Mutating a minibinder against the immunity MXAN-0049 protein domain-containing protein

The target was the bacterial immunity MXAN-0049 protein domain-containing protein.

Target sequence: MTNEFDYYVLERDSSNTYPLIMCDEDSEHTEEYLYDYEDEKIPEPEVMEFTFSEPYFSKPVIGDYFSQPDSVISEKIKEVLAPMNILGIQLIPATVTSNKGDIYEDYYYVHIYNNIEAMDKENSKYDKGERSYFIDKFKLDENHLKDIPLKERLIFKLAEDLTMMLYHKSVVDAIMAVNPTGLKFTKVENWHI

Starting minibinder sequence: MRRNEIVEYLRKHSNVTDQALAEALVDEAQKEFPDLDLDEEETPRLLAQAFKHGSFAALRKYL

Structure prediction before any mutation:
Amino acid sequence: MTNEFDYYVLERDSSNTYPLIMCDEDSEHTEEYLYDYEDEKIPEPEVMEFTFSEPYFSKPVIGDYFSQPDSVISEKIKEVLAPMNILGIQLIPATVTSNKGDIYEDYYYVHIYNNIEAMDKENSKYDKGERSYFIDKFKLDENHLKDIPLKERLIFKLAEDLTMMLYHKSVVDAIMAVNPTGLKFTKVENWHI
Amino acid sequence: MRRNEIVEYLRKHSNVTDQALAEALVDEAQKEFPDLDLDEEETPRLLAQAFKHGSFAALRKYL
């Protein structure tokens, strides 16, 4: 039985052949979705449009995960997540266009609008900045989290640092079972800056 | 030069160890966020968080 407090931090695999992406400059709705809905569901979203960003690789590896500006997953991963009915996220269809004009369909933006203040301030190592916490390593505030049903926090962003995406082990195990490329999960207890 | 200091900070505190890649990412951040102030004290740490997690979109909240 997986512990309800077993979480992983999701990060991109920094292998130098996985391309980075950005919002398509001509896609106003994609820009709006990325920047204006951090804590709310997007109503009736249109297909989001991304392009490769510099630096371009001569032999890019097209994996199951693109990041920057945020998480975009392949249909392989989407088919794992969709039946789990995860609260606080949306899986929004997306296209990714390469710098050579290749179009990759069947990708999905993972819109996480579930933000939880969940860092244990007594047992974590951090600096409290003017606008963000700057976390060196952390423990989760289990006393706070236990008051939130697990099904409501399977995936969330840390309110102390909204760049940090936390996935419960039950979701991580399901994703890793399909051997995805382009991402990595690090246990919270092993994560450090 | 402040840009060079930020690039060196990113190489040590994110998943971006290549010099040219780190420079490109700072340039891309400046293009995406024209109001990004490289002289602001917290800017290197904000960029390092965003680059390490691959979540540039969250950076807008902090700018």

All the structures and binding outcomes described here were computed, not measured.

The first round put isoleucine in place of the binder's Arg45, and predicted binding was far weaker. From the binder's third helix, the arginine had formed a salt bridge with the target's Asp127 and rested against its Phe134. Isoleucine is short, branched and uncharged, so it could not have kept that charge pair. This is a plausible cause, although the mutant could not be placed reliably on the target. Arginine stayed.

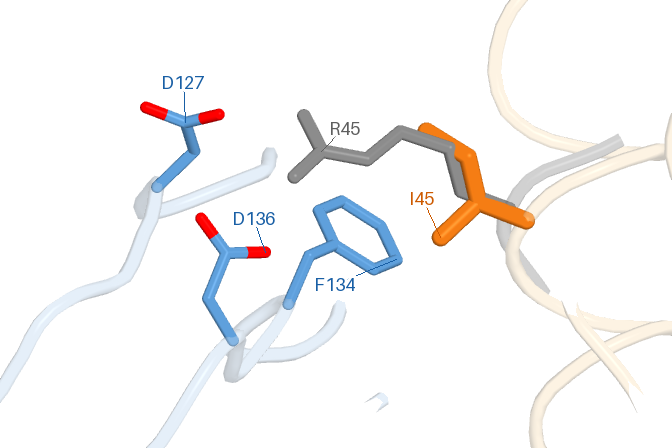
Isoleucine in place of the binder's Arg45, with the old side chain in gray, the new one in orange and the target's Asp127, Phe134 and Asp136 in blue. Dashes in these pictures mark polar contacts in a single prediction; the description keeps to bonds found in a majority of the models.

In the second round, leucine took the place of the binder's Ala50, and predicted affinity fell. The alanine, also on the third helix, had only grazed the target's Gln68 and Thr163. There may have been too little room for a larger side chain, but again the model of the mutant complex was too uncertain to say. The starting sequence remained the best design so far.

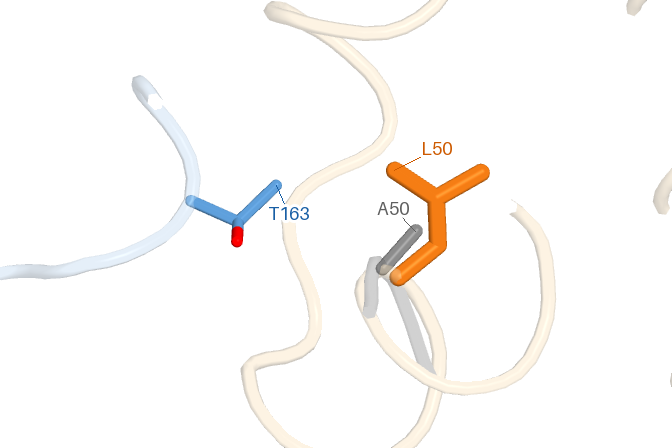
Leucine in place of the binder's Ala50, beside the target's Thr163.

The third round tried asparagine in place of the binder's His53, and predicted binding grew stronger. At the end of the third helix, the histidine had touched the target's Glu11, Thr163, Met164 and Trp191, with hydrogen bonds to both the side chain and the backbone of that threonine. Asparagine kept the side-chain bond and the packing against the threonine and methionine, and gave up the rest. Next door, the binder's Lys52 gained a hydrogen bond to the backbone of the target's His192. A compact polar group may simply have fitted this spot better than a ring, even while touching less. The mutation was carried forward.

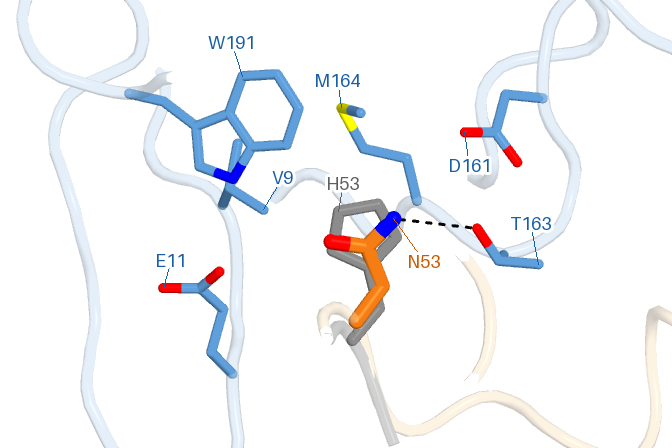
Asparagine in place of the binder's His53, among the target's Glu11, Thr163, Met164 and Trp191.

The fourth round changed the start of the binder's fourth helix, with methionine in place of Phe56 and valine in place of Ala57. Predicted affinity hardly moved. Methionine lost the ring's packing against the target's Pro69, while valine added contacts with its Leu34 and Asp70. Both positions kept their backbone hydrogen bonds to that proline, which may be why the swap was tolerated, though a gain could also have cancelled a loss. Neither mutation was kept.

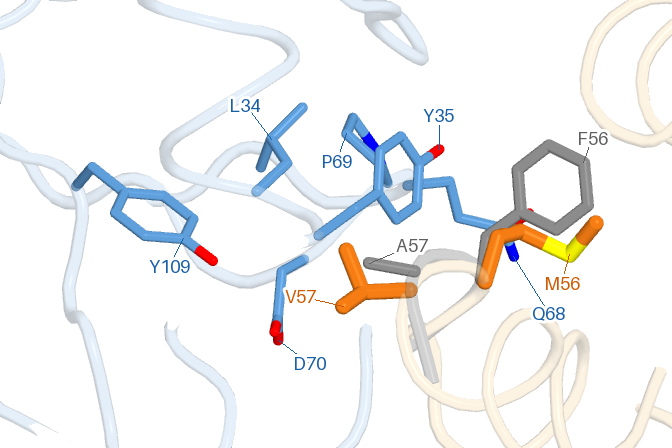
Methionine and valine in place of the binder's Phe56 and Ala57, near the target's Leu34, Tyr35, Gln68, Pro69 and Asp70.

With asparagine in place of the binder's Ser55 and tyrosine in place of its Phe56, predicted affinity rose in the fifth round. The serine, in the loop between the third and fourth helices, had rested against the target's Thr163. Asparagine kept that contact, reached the target's Met165 and formed a hydrogen bond to the backbone of its Leu162. Tyrosine preserved the ring's packing against the target's Gln68 and Pro69, and both new residues gained backbone hydrogen bonds to that glutamine. The longer polar side chain in the loop may have helped seat this whole segment, but the mutations came together and neither can claim the credit. Both entered the best design so far.

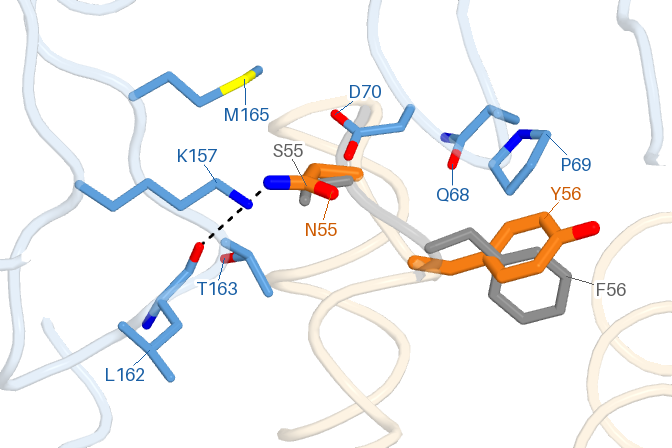
Asparagine and tyrosine in place of the binder's Ser55 and Phe56, with the target's Gln68, Pro69, Leu162, Thr163 and Met165.

The sixth round put phenylalanine in place of the binder's Glu42, and predicted binding weakened. This glutamate, on the third helix, sat close to the like charge of the target's Glu130, which might look like a flaw. Yet it also formed a hydrogen bond to that residue's backbone and a salt bridge with the target's Arg131. Phenylalanine kept only the contact with the target's Phe134. The polar interactions were apparently worth more than any relief from repulsion, and glutamate stayed.

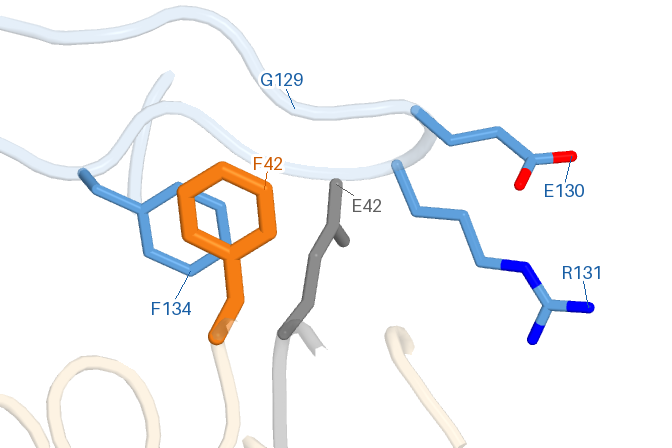
Phenylalanine in place of the binder's Glu42, facing the target's Gly129, Glu130, Arg131 and Phe134.

In the seventh round, arginine in place of the binder's Lys52 came with serine in place of its Asn55, and predicted affinity dropped. Arginine held on to the salt bridge with the target's Glu11 and the bond to its His192 backbone, but no longer lay against its Trp191. Serine made a hydrogen bond to the target's Asp70 while giving up the asparagine's contacts with its Gln68, Leu162, Thr163 and Met165. The result fits a useful role for that asparagine, but losing the tryptophan contact could also have mattered. The pair was discarded.

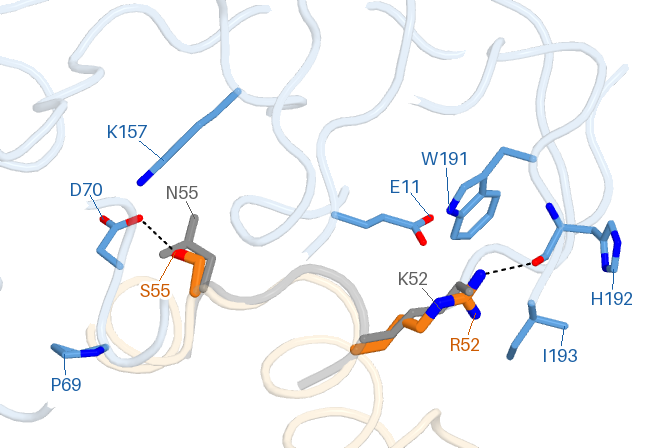
Arginine and serine in place of the binder's Lys52 and Asn55, with the target's Glu11, Asp70, Trp191, His192 and Ile193.

The eighth round introduced proline in place of the binder's Leu25, and predicted affinity fell sharply. From the second helix, the leucine had nestled against the target's Leu20 and Gln68, whereas proline only brushed the glutamine. The binder's Asn55 and Tyr56 also lost their backbone hydrogen bonds to that glutamine. Proline lacks the backbone hydrogen that a helix relies on, so it may have strained the helix as well as removing a hydrophobic contact. Leucine was retained.

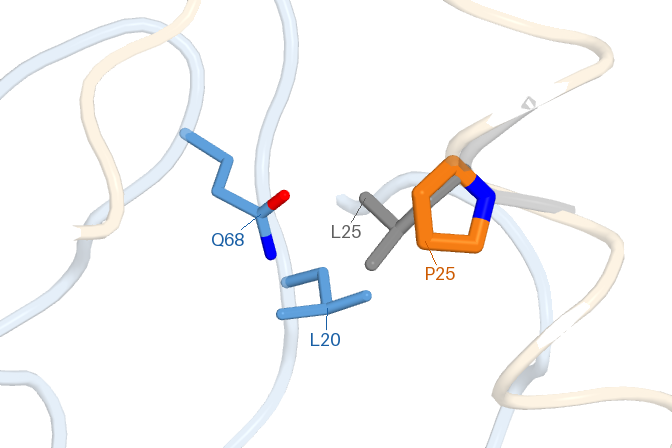
Proline in place of the binder's Leu25, next to the target's Leu20 and Gln68.

One turn earlier on that helix, the ninth round put glutamate in place of the binder's Leu21, and predicted binding was stronger. The leucine had touched the target's Leu20 and Pro55. Glutamate kept both contacts and added a salt bridge with the target's Arg12. Its carbon stem could evidently supply the packing while its tip met a nearby positive charge, which probably outweighed the contacts lost at the binder's Asn53 and Asn55. This became the best design so far.

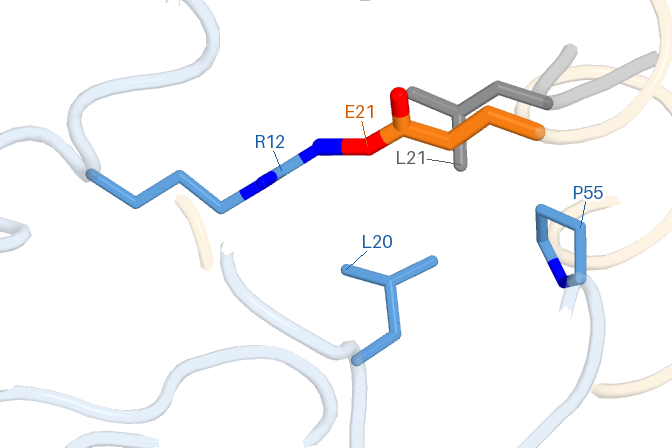
Glutamate in place of the binder's Leu21, with the target's Arg12, Leu20 and Pro55.

The tenth round combined threonine in place of the binder's Gly54 with phenylalanine in place of its Tyr62. Predicted binding was much weaker. The glycine, in the loop after the third helix, had made backbone hydrogen bonds with the target's Ser67 and Gln68. Threonine added contacts with the target's Glu11, Arg12 and Ser67 but lost the backbone pairing with its Gln68, perhaps because a branched residue cannot easily adopt the turns open to glycine. On the fourth helix, phenylalanine lacked the hydroxyl that had bonded to the backbone of the target's Leu162. Either loss could have been responsible, and both mutations were dropped.

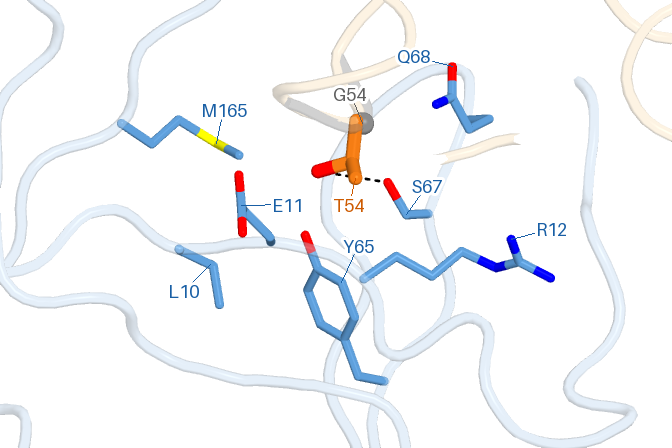
Threonine in place of the binder's Gly54, near the target's Glu11, Arg12, Ser67 and Gln68.

Isoleucine in place of the binder's Glu42, in the eleventh round, brought a steep fall in predicted affinity. Like phenylalanine before it, isoleucine touched only the target's Phe134 and lost the links to its Glu130 and Arg131. This time the binder's Gln49 also lost its hydrogen bond to the target's Ser132 and its packing against the target's Phe134 and Asp161. Two differently shaped hydrophobic residues had now fared poorly here, suggesting that this target loop favored a polar, acidic partner. Glutamate stayed again.

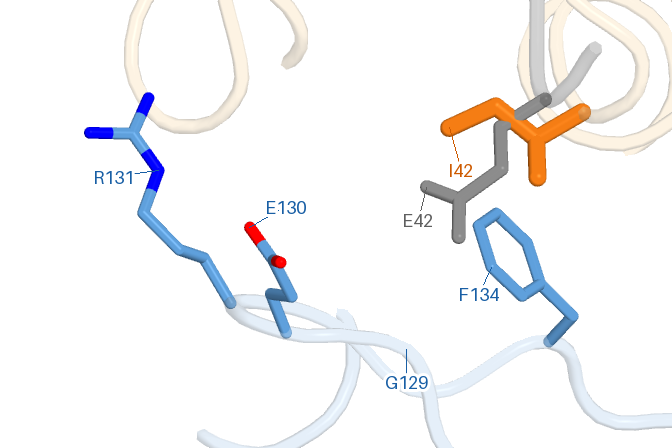
Isoleucine in place of the binder's Glu42, facing the target's Gly129, Glu130, Arg131 and Phe134.

The twelfth round tried leucine in place of the binder's Phe51, and predicted binding came out far weaker. Both residues made the same backbone hydrogen bond from the third helix to the target's Gln68. Elsewhere, some contacts appeared, and the binder's Ala24 lost touch with the target's Glu54. These shifts do not explain so large a drop. The ring may have supported the binder's own fold, but that is a guess. Phenylalanine was kept.

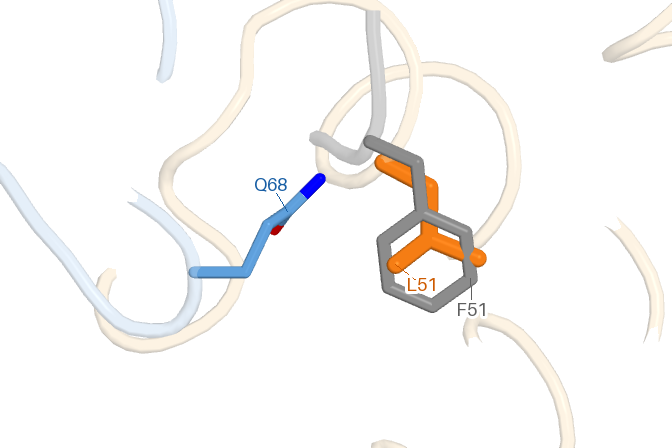
Leucine in place of the binder's Phe51, beside the target's Gln68.

In the thirteenth round, the binder received histidine in place of Lys52 and lysine in place of Arg60, and predicted affinity rose. Histidine exchanged the salt bridge with the target's Glu11 for a hydrogen bond and lost the bond to its His192, while still lying against its Trp191 and Ile193. On the fourth helix, the new lysine stayed against the target's Tyr35 but lacked the arginine's salt bridge with its Asp36. The binder's Asn55 also regained contact with the target's Met165. A histidine ring may suit a tryptophan neighbor, but the contacts give no clear reason for the gain, and neither mutation was tested alone. Both were carried forward.

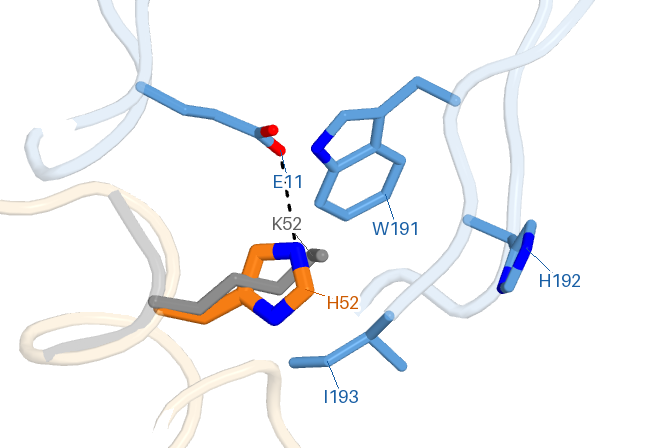
Histidine in place of the binder's Lys52, among the target's Glu11, Trp191, His192 and Ile193.

The fourteenth round placed two mutations on the binder's second helix, serine in place of Ala24 and glutamine in place of Glu28. Predicted binding was about the same. Serine kept the alanine's contact with the target's Glu54 and added a hydrogen bond to its backbone, while glutamine leaned on the target's Met22 just as glutamate had. The best design so far did not change.

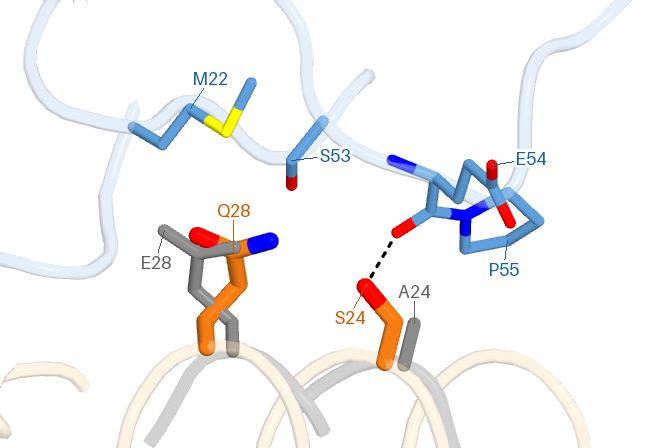
Serine and glutamine in place of the binder's Ala24 and Glu28, with the target's Met22, Ser53, Glu54 and Pro55.

The fifteenth round tested serine in place of the binder's Ala24 alone, and predicted affinity held roughly level. Here the serine formed hydrogen bonds with both the target's Ser53 and the backbone of its Glu54. A hydroxyl generally gives up bonds to water in order to make such contacts, so the exchange may have been about even. Alanine remained.

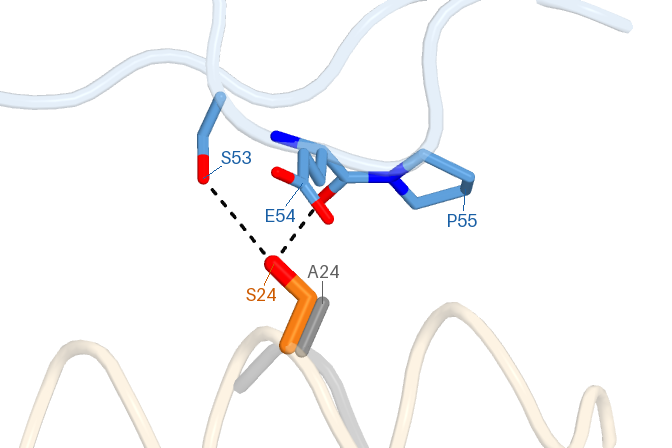
Serine in place of the binder's Ala24, near the target's Ser53, Glu54 and Pro55.

The sixteenth round paired serine in place of the binder's Ala24 with aspartate in place of its Glu40, leaving predicted binding essentially unchanged. Serine again bonded to the backbone of the target's Glu54. In the loop before the third helix, aspartate formed a salt bridge with the target's Arg131, which the glutamate had scarcely reached. That arginine already had a partner in the binder's Glu42, so another may have added little. The binder's Phe51 also lost its packing against the target's Gln68. Neither mutation was adopted.

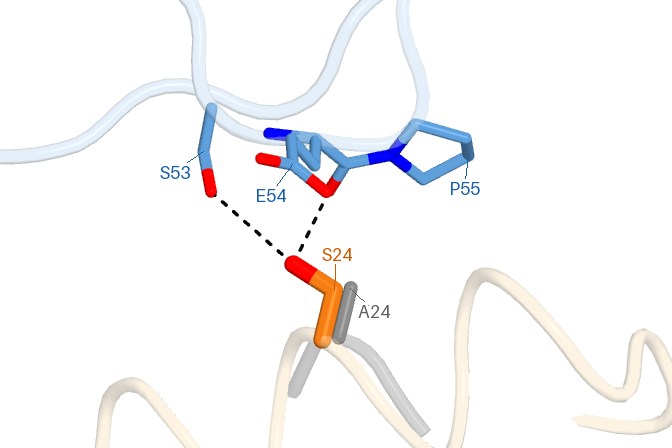
Serine in place of the binder's Ala24, shown with the target's Ser53, Glu54 and Pro55.

The best design overall was therefore the one from the thirteenth round. It carried glutamate in place of Leu21, histidine in place of Lys52, asparagine in place of both His53 and Ser55, tyrosine in place of Phe56 and lysine in place of Arg60. Its predicted binding was far stronger than that of the starting design, and its interface was modelled with confidence.

Final minibinder sequence: MRRNEIVEYLRKHSNVTDQAEAEALVDEAQKEFPDLDLDEEETPRLLAQAFHNGNYAALKKYL

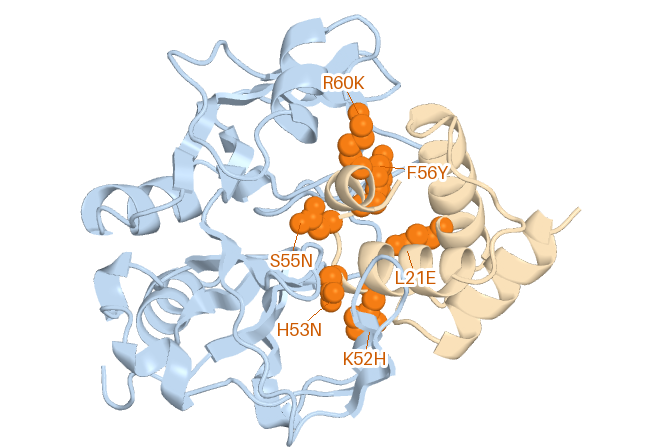
The whole final complex, with the target in pale blue, the binder in pale orange and the side chains that differ from the start as orange spheres.

So what did this target want from a binder? At the center, the predictions favored compact polar side chains, with asparagines at binder positions 53 and 55 hydrogen bonding to the target's Thr163 and Leu162. Around them, the favored binder had a small Ala50, an aromatic Phe51 and a flexible Gly54. Its His52 lay against the target's Trp191, its Tyr56 and Ala57 paired with the backbone of the target's Pro69, its Lys60 rested on the target's Tyr35, and its Tyr62 offered a hydroxyl to the target's Leu162. The choices at binder positions 52, 54 to 57, 60 and 62 are less certain, because these were only ever mutated in pairs.

On the flanks, the predictions favored complementary charges: the binder's Glu21 for the target's Arg12, the binder's Glu42 for the target's Arg131, and the binder's Arg45 for the target's Asp127, along with leucine at binder position 25 for the target's Leu20. In the binder, they argued against hydrophobic replacements at 42 and 45, leucine at 50 or 51, proline within the second helix, and the combination of a branched residue at 54 with loss of the hydroxyl at 62. Extra hydrogen bonds at 24 and another salt bridge at 40 brought no clear predicted gain, so an added contact was not in itself a sign of a better design.